# Fitting a minibinder to the strand edges of an AAA family ATPase

An exposed β-strand offers a binder backbone hydrogen bonds, but almost any sequence can supply those. The harder problem is choosing side chains to suit the surroundings. On this AAA family ATPase from *Rhizobium leguminosarum*, that meant hydrophobic strands bordered by loops and an arginine-rich helix.

The target sequence: MPTFYLTCGLPGSGKTSLAKIIEREASALRPTGDDWMHKLYPGISTPEAETGPCRGRVESLQWQIALRAIKLQCNVVVDWGVWSRAERDTCREEARAAGARVVLCFLGPPHNGSYLESVRIDPVERARGDGLRVLAATGRGR

The 64-residue starting binder: MEYETLDDYLEEILDAAKKNDYVHIFIEKSLLEYYGVSKEEFKEKILKKLSKYKDKVKLYDVKN

Folding the sequences together gives this model.
């Protein structure tokens, strides 16, 4: 059973750093939205009205690829933007319909804090005794 | 931030635990400073709030 990792946090909370760790440690497909934007729309202007719709199209296509990867038994991690609760619910429903379990990775508020550098992500969680599971992670201090 | 109080944050994590198969929470110094709580107090409040879902929750203690 593949795992779909959904990251949640504001810009600067470390979503991309975590997603890169998950990509490596769980052998997960990570859509690279910024890379596609740069390739498809070189020299994109700063007016957000022009950038937003293009980014939405890129993310929609990458999501279709991610769902096919799930059906092929590949793990997936996404680190796209700020997700509304409704958008998270829709992605969760679609990932489950494609055959994935869903993990939400919750990151704290942004500020001049540490970035994650390493963490051992177990892609499959198992029930444990009577306490919360606590694992160590390494961050870069400021 | 959408989760201005610790209670708001805990409610959102509880909702996530109900909807997802697992929830991973990264405990960073910045998060603790934002809510004005110790690491131990934060872990205790999570355990109390999510007691029915503790097998879905994984905490990552971020160190520098």

All structures and effects on binding described here were computed, not measured. A script chose the substitutions, all in the binder, and each mutant was compared with the baseline, the best design up to that point.

## 1. Leu47 to Ala

Honestly, the Leu47 to Ala mutant looked like a step backward in predicted binding. Leucine, in the binder's third helix, had packed against target Leu132. Alanine made no steady contact and the pose shifted, suggesting that a methyl group was too short to reach this hydrophobic loop residue.

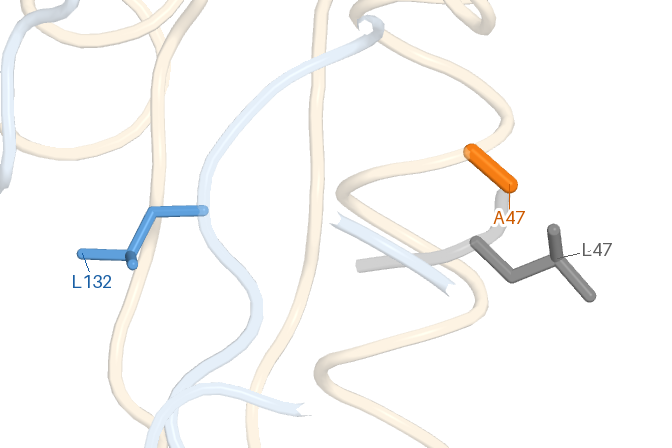
Leu47 to Ala beside target Leu132, with the old side chain in gray, the new one in orange and the target in blue. Each close-up shows one of several predicted models, with close polar atoms joined by dashes; the text counts only contacts that most of the models share.

## 2. His24 to Tyr

The predicted affinity conferred by His24 to Tyr exceeded that of the baseline. Both residues, in the binder's first strand, packed on target Val103 and Cys105 and made backbone hydrogen bonds to target Leu104 and Phe106. The larger ring may have filled this hydrophobic surface better, though the unchanged contacts did not explain the gain. Tyr24 was carried forward.

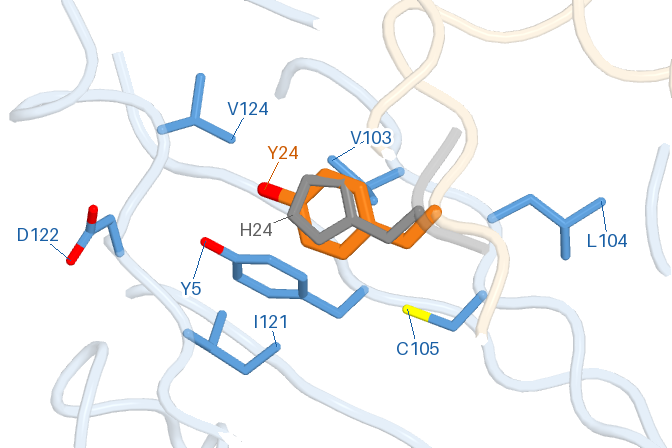
His24 to Tyr, with target residues including Val103, Leu104 and Cys105.

## 3. Asp21 to Pro, Leu31 to Phe

With Asp21 to Pro and Leu31 to Phe in place, the binder was predicted to fall far short of the baseline, and it could not be placed reliably on the target. Asp21, in a loop, had formed a salt bridge with target Arg96 and hydrogen-bonded to the backbone of target Val102. Proline lacks both the charge and the amide hydrogen. Phenylalanine might also have crowded target Gly108 and Pro109, where Leu31 of the second helix had rested.

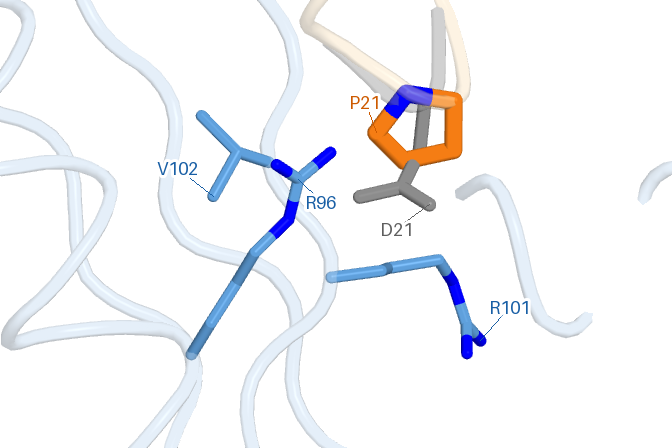
Asp21 to Pro, laid onto the earlier pose, with target Arg96, Arg101 and Val102.

## 4. Asp15 to Tyr

The Asp15 to Tyr mutant looked like a wash in predicted binding. Aspartate, in the first helix, had only grazed target Arg85 in this baseline. Tyrosine packed on that arginine and hydrogen-bonded to target Asp89, but binder Lys19 lost its salt bridge to Asp89. The changes may have cancelled out, and Asp15 stayed.

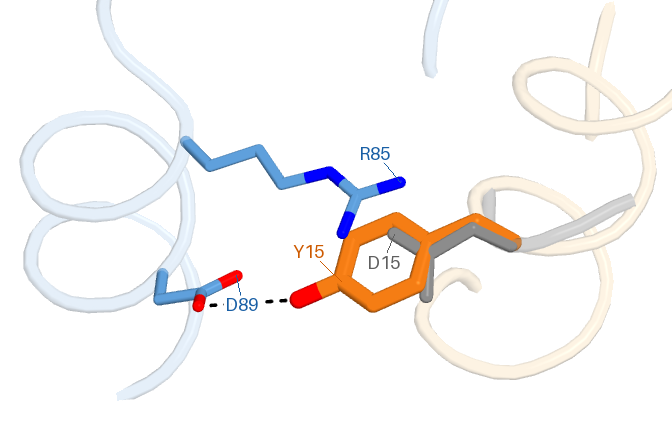
Asp15 to Tyr, with target Arg85 and Asp89.

## 5. Phe26 to Leu, Lys54 to Tyr

The modelled affinity with Phe26 to Leu and Lys54 to Tyr trailed the baseline's by a wide margin. In the first strand, leucine still touched target Leu18 and Leu107 but exchanged target Ile121 for Leu116. Tyr54 lost the packing that the loop's lysine had made on target Leu132, and the pose shifted. Either a smaller hydrophobe at 26 or the lost loop contact could have been responsible.

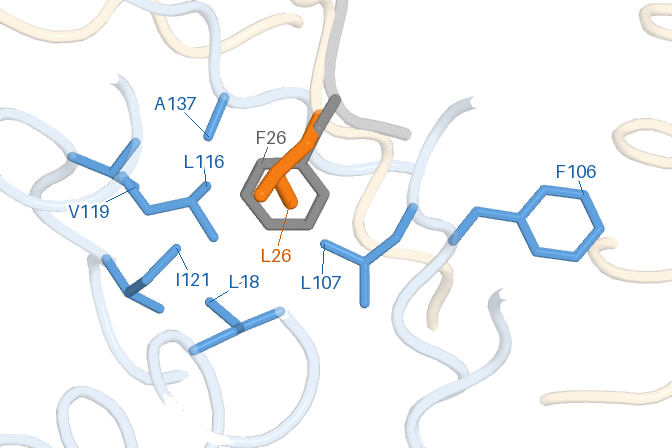
Phe26 to Leu, with target residues including Leu18, Leu107, Leu116 and Ile121.

## 6. Glu12 to Met, Lys54 to Arg

With Glu12 to Met and Lys54 to Arg, the binder was expected to underperform the baseline. Methionine preserved the first helix's packing on target Phe106 but gave up glutamate's salt bridges to target Arg85 and Arg88. Arg54 left target Leu132 and merely brushed target Asp130. Lost charge pairing was a plausible cause, though the two substitutions could not be separated.

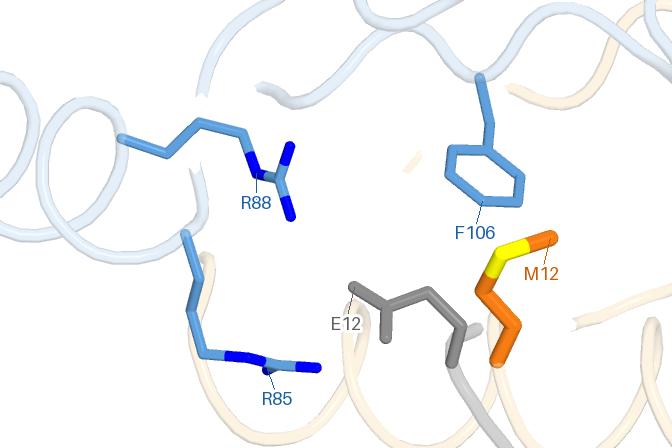
Glu12 to Met, with target Arg85, Arg88 and Phe106.

## 7. Tyr24 to Val

Honestly, the Tyr24 to Val mutant looked like a setback for predicted binding. Valine kept the backbone pairing and the contact with target Cys105, but it touched target Val134 in place of Val103, and the pose shifted. Although valine favors strands, it apparently could not cover the surface that histidine and tyrosine had both reached.

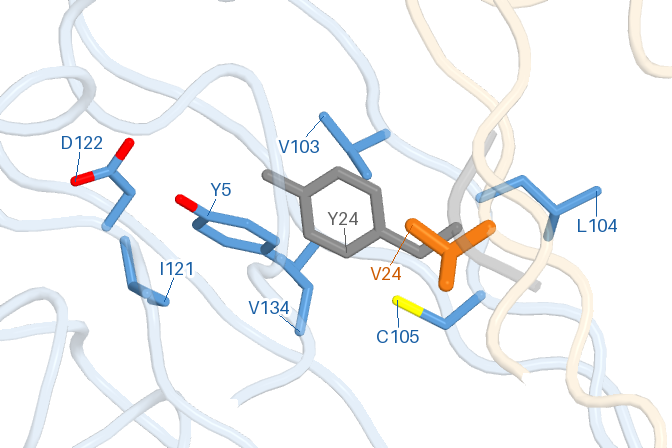
Tyr24 to Val, with target residues including Val103, Cys105 and Val134.

## 8. Leu47 to Lys, Lys58 to Phe

The computed affinity conferred by Leu47 to Lys and Lys58 to Phe surpassed the baseline's. Lys47 still packed on target Leu132, presumably through the hydrocarbon stretch that alanine lacked. In the second strand, Lys58 had hardly met the target, whereas phenylalanine lay against target Arg133 and Leu135. An aromatic ring suits both an arginine's flat end and a leucine, though its contribution was not isolated. Both substitutions joined the baseline.

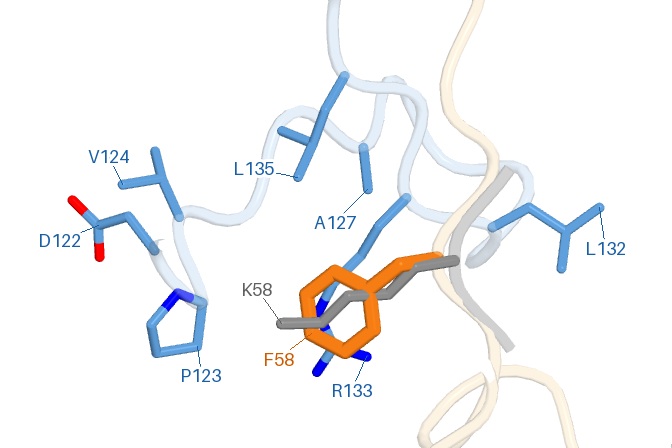
Lys58 to Phe, with target residues including Leu132, Arg133 and Leu135.

## 9. Asn20 to Asp, Glu28 to Lys

With Asn20 to Asp and Glu28 to Lys in these two loops, the binder was predicted to bind less well than the baseline. Asp20 turned a glancing contact into a salt bridge with target Arg92, while binder Lys19 lost its backbone hydrogen bond to that arginine. Lys28 traded glutamate's hydrogen bond with target His111 for bonds to the backbone of target Ser13 and Leu107. These exchanges did not clearly explain the decline.

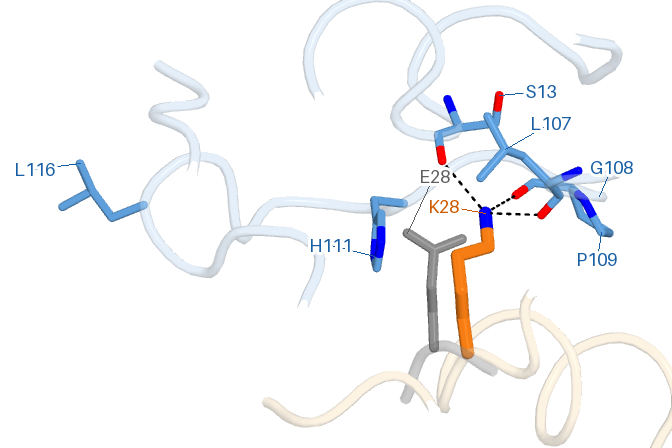
Glu28 to Lys, with target residues including Ser13, Leu107 and His111.

## 10. Leu31 to Met, Leu59 to Lys

The Leu31 to Met, Leu59 to Lys mutant looked like a large step backward in modelled binding. Leu59 had packed on target Val134 while its backbone paired with target Arg133 and Leu135. Lysine contacted target Asp130 and Gly131 instead, in a shifted pose. Met31 kept target Pro109 but swapped Gly108 for His111. A charge at the hydrophobic position 59 may have disrupted the second strand's pairing, though methionine could have contributed.

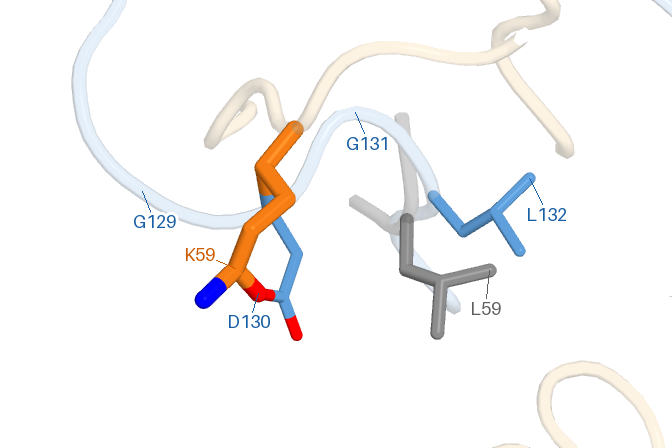
Leu59 to Lys, with the old binder laid onto the new pose, beside target Asp130, Gly131 and Leu132.

## 11. Leu59 to Tyr, Asp61 to Ile

The predicted affinity with Leu59 to Tyr and Asp61 to Ile fell below the baseline's. Both new side chains packed on target Val134, and tyrosine also reached target Leu132. However, position 59 lost its backbone bond to target Leu135, and position 61 lost its bond to target Ala137. The extra bulk seemed to come at the cost of strand pairing.

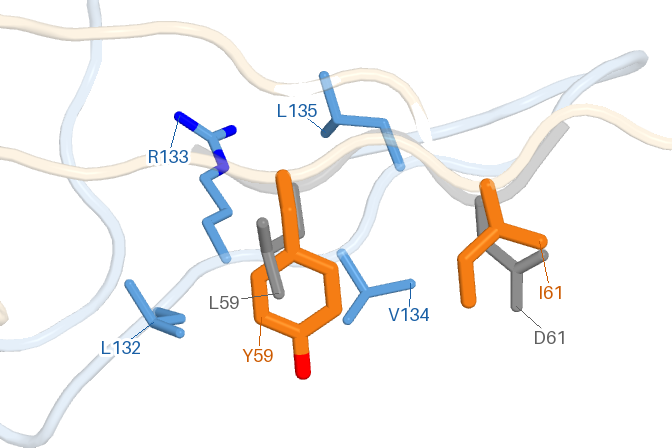
Leu59 to Tyr and Asp61 to Ile, with target Leu132, Arg133, Val134 and Leu135.

## 12. Glu12 to Leu, Glu28 to Leu

With Glu12 to Leu and Glu28 to Leu, the binder was expected to lag far behind the baseline. Like methionine before it, Leu12 retained target Phe106 but could not pair with target Arg85 and Arg88. Leu28 lost the hydrogen bond to target His111 and made only faint contacts. Both positions probably needed polar side chains.

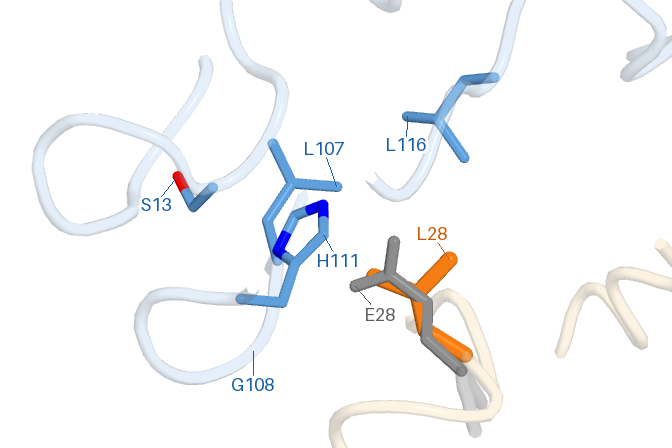
Glu28 to Leu, with target residues including Leu107, His111 and Leu116.

## 13. Lys63 to Arg

Honestly, the Lys63 to Arg mutant looked like a loss in predicted binding. Lysine, at the end of the second strand, had made backbone hydrogen bonds to target Ala137 and Gly139, while arginine held no lasting contact. The strand end may have frayed, but why such a conservative substitution would cause that was unclear.

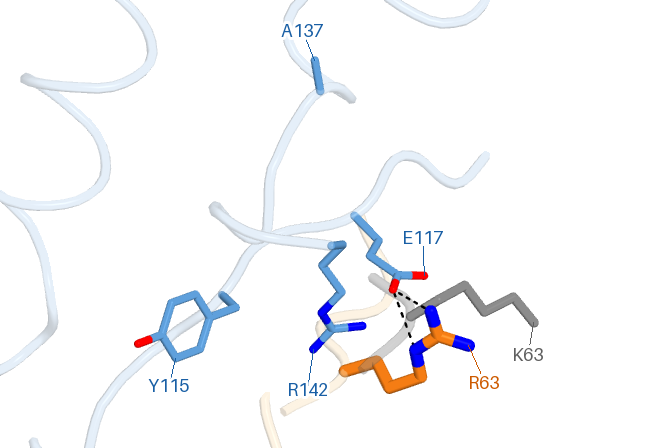
Lys63 to Arg, with target Tyr115, Glu117, Ala137 and Arg142.

## 14. Asn20 to Gly, Glu28 to Asn

The modelled affinity conferred by Asn20 to Gly and Glu28 to Asn exceeded the baseline's. Asn28 gave up target His111 to pack on target Gly108 and hydrogen-bond to the backbone of target Pro109. Gly20 made no steady contact, but its flexibility may have helped neighboring Asp21 gain a salt bridge to target Arg92, even as binder Lys19 lost its bridge to target Asp89. Both substitutions were kept, with the credit unresolved.

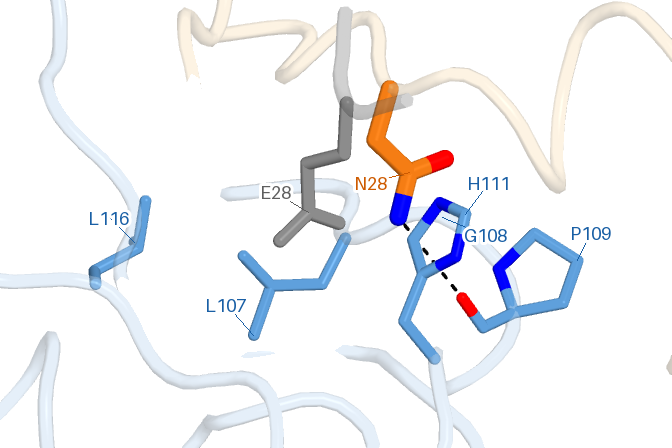
Glu28 to Asn, with target residues including Gly108, Pro109 and His111.

## 15. Glu2 to Gly, Asn28 to Ser

With Glu2 to Gly and Asn28 to Ser, the binder was predicted to underperform the baseline. Gly2, near the amino terminus, lost glutamate's salt bridge to target Arg88. Serine, though polar, was apparently too short to keep asparagine's hold on target Gly108 and Pro109. Either loss could have mattered.

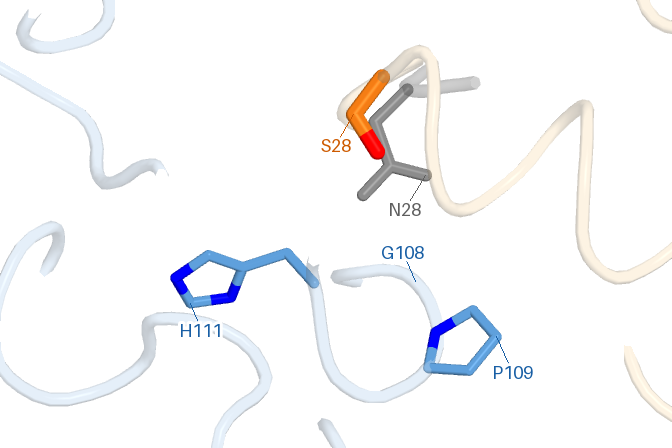
Asn28 to Ser, with target Gly108, Pro109 and His111.

## 16. Ala16 to Gly, Phe26 to Gln

The Ala16 to Gly, Phe26 to Gln mutant looked like a major setback in computed binding. Phe26 had nestled among target Leu18, Leu107, Leu116 and Val119. Glutamine kept only Leu107 of these, adding a hydrogen bond to the backbone of target Gly108. A polar amide probably suited this greasy patch poorly. Position 16 had little target contact either way, but glycine could have destabilized the first helix.

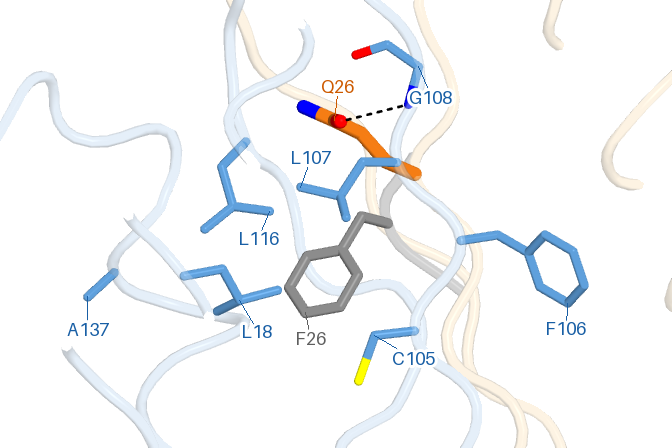
Phe26 to Gln, with target residues including Leu18, Leu107, Gly108 and Leu116.

## What this target wants from a binder

The best design was mutant 14, which combined Asn20 to Gly, His24 to Tyr, Glu28 to Asn, Leu47 to Lys and Lys58 to Phe. Its predicted binding was far better than the starting design's, with a confidently modelled interface.

Its sequence: MEYETLDDYLEEILDAAKKGDYVYIFINKSLLEYYGVSKEEFKEKIKKKLSKYKDKVFLYDVKN

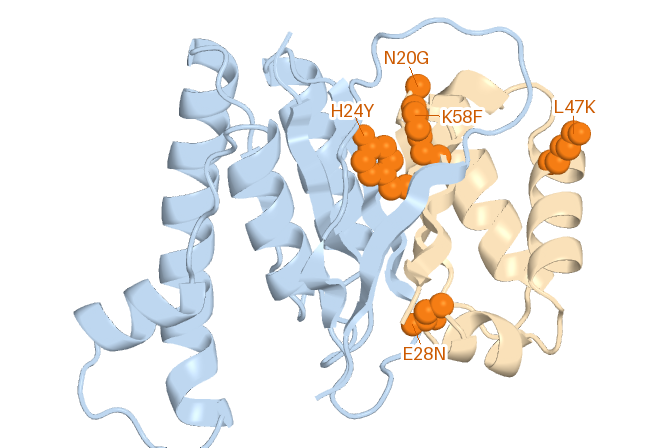
The final complex, with the target in pale blue, the binder in pale orange and the side chains that differ from the start as orange spheres.

The predictions favored two paired strands: binder residues 22 to 26 along target Val102 to Phe106, and binder residues 59 to 63 along target Arg133 to Gly139. On the first, they favored aromatics, with Tyr24 over target Val103 and Cys105 and Phe26 among the target's leucines. On the second, they favored Phe58, Leu59, Asp61 and Lys63. A long side chain at binder position 47 suited target Leu132.

Around the strands, the favored designs set acidic residues against the target's arginines: Glu2 at Arg88, Glu12 at Arg85, and Asp21 at Arg92 and Arg96. Binder Asn28 and Leu31 fitted the target's Gly108–Pro109 turn.

The predictions argued against shrinking binder positions 24, 26 or 47, removing the charge at 2, 12 or 21, and putting charge or extra bulk at 59. Only the lessons at 24, 47 and 63 rested on single substitutions, so the others were less certain. Across the series, new side-chain contacts did not appear to make up for lost backbone pairing.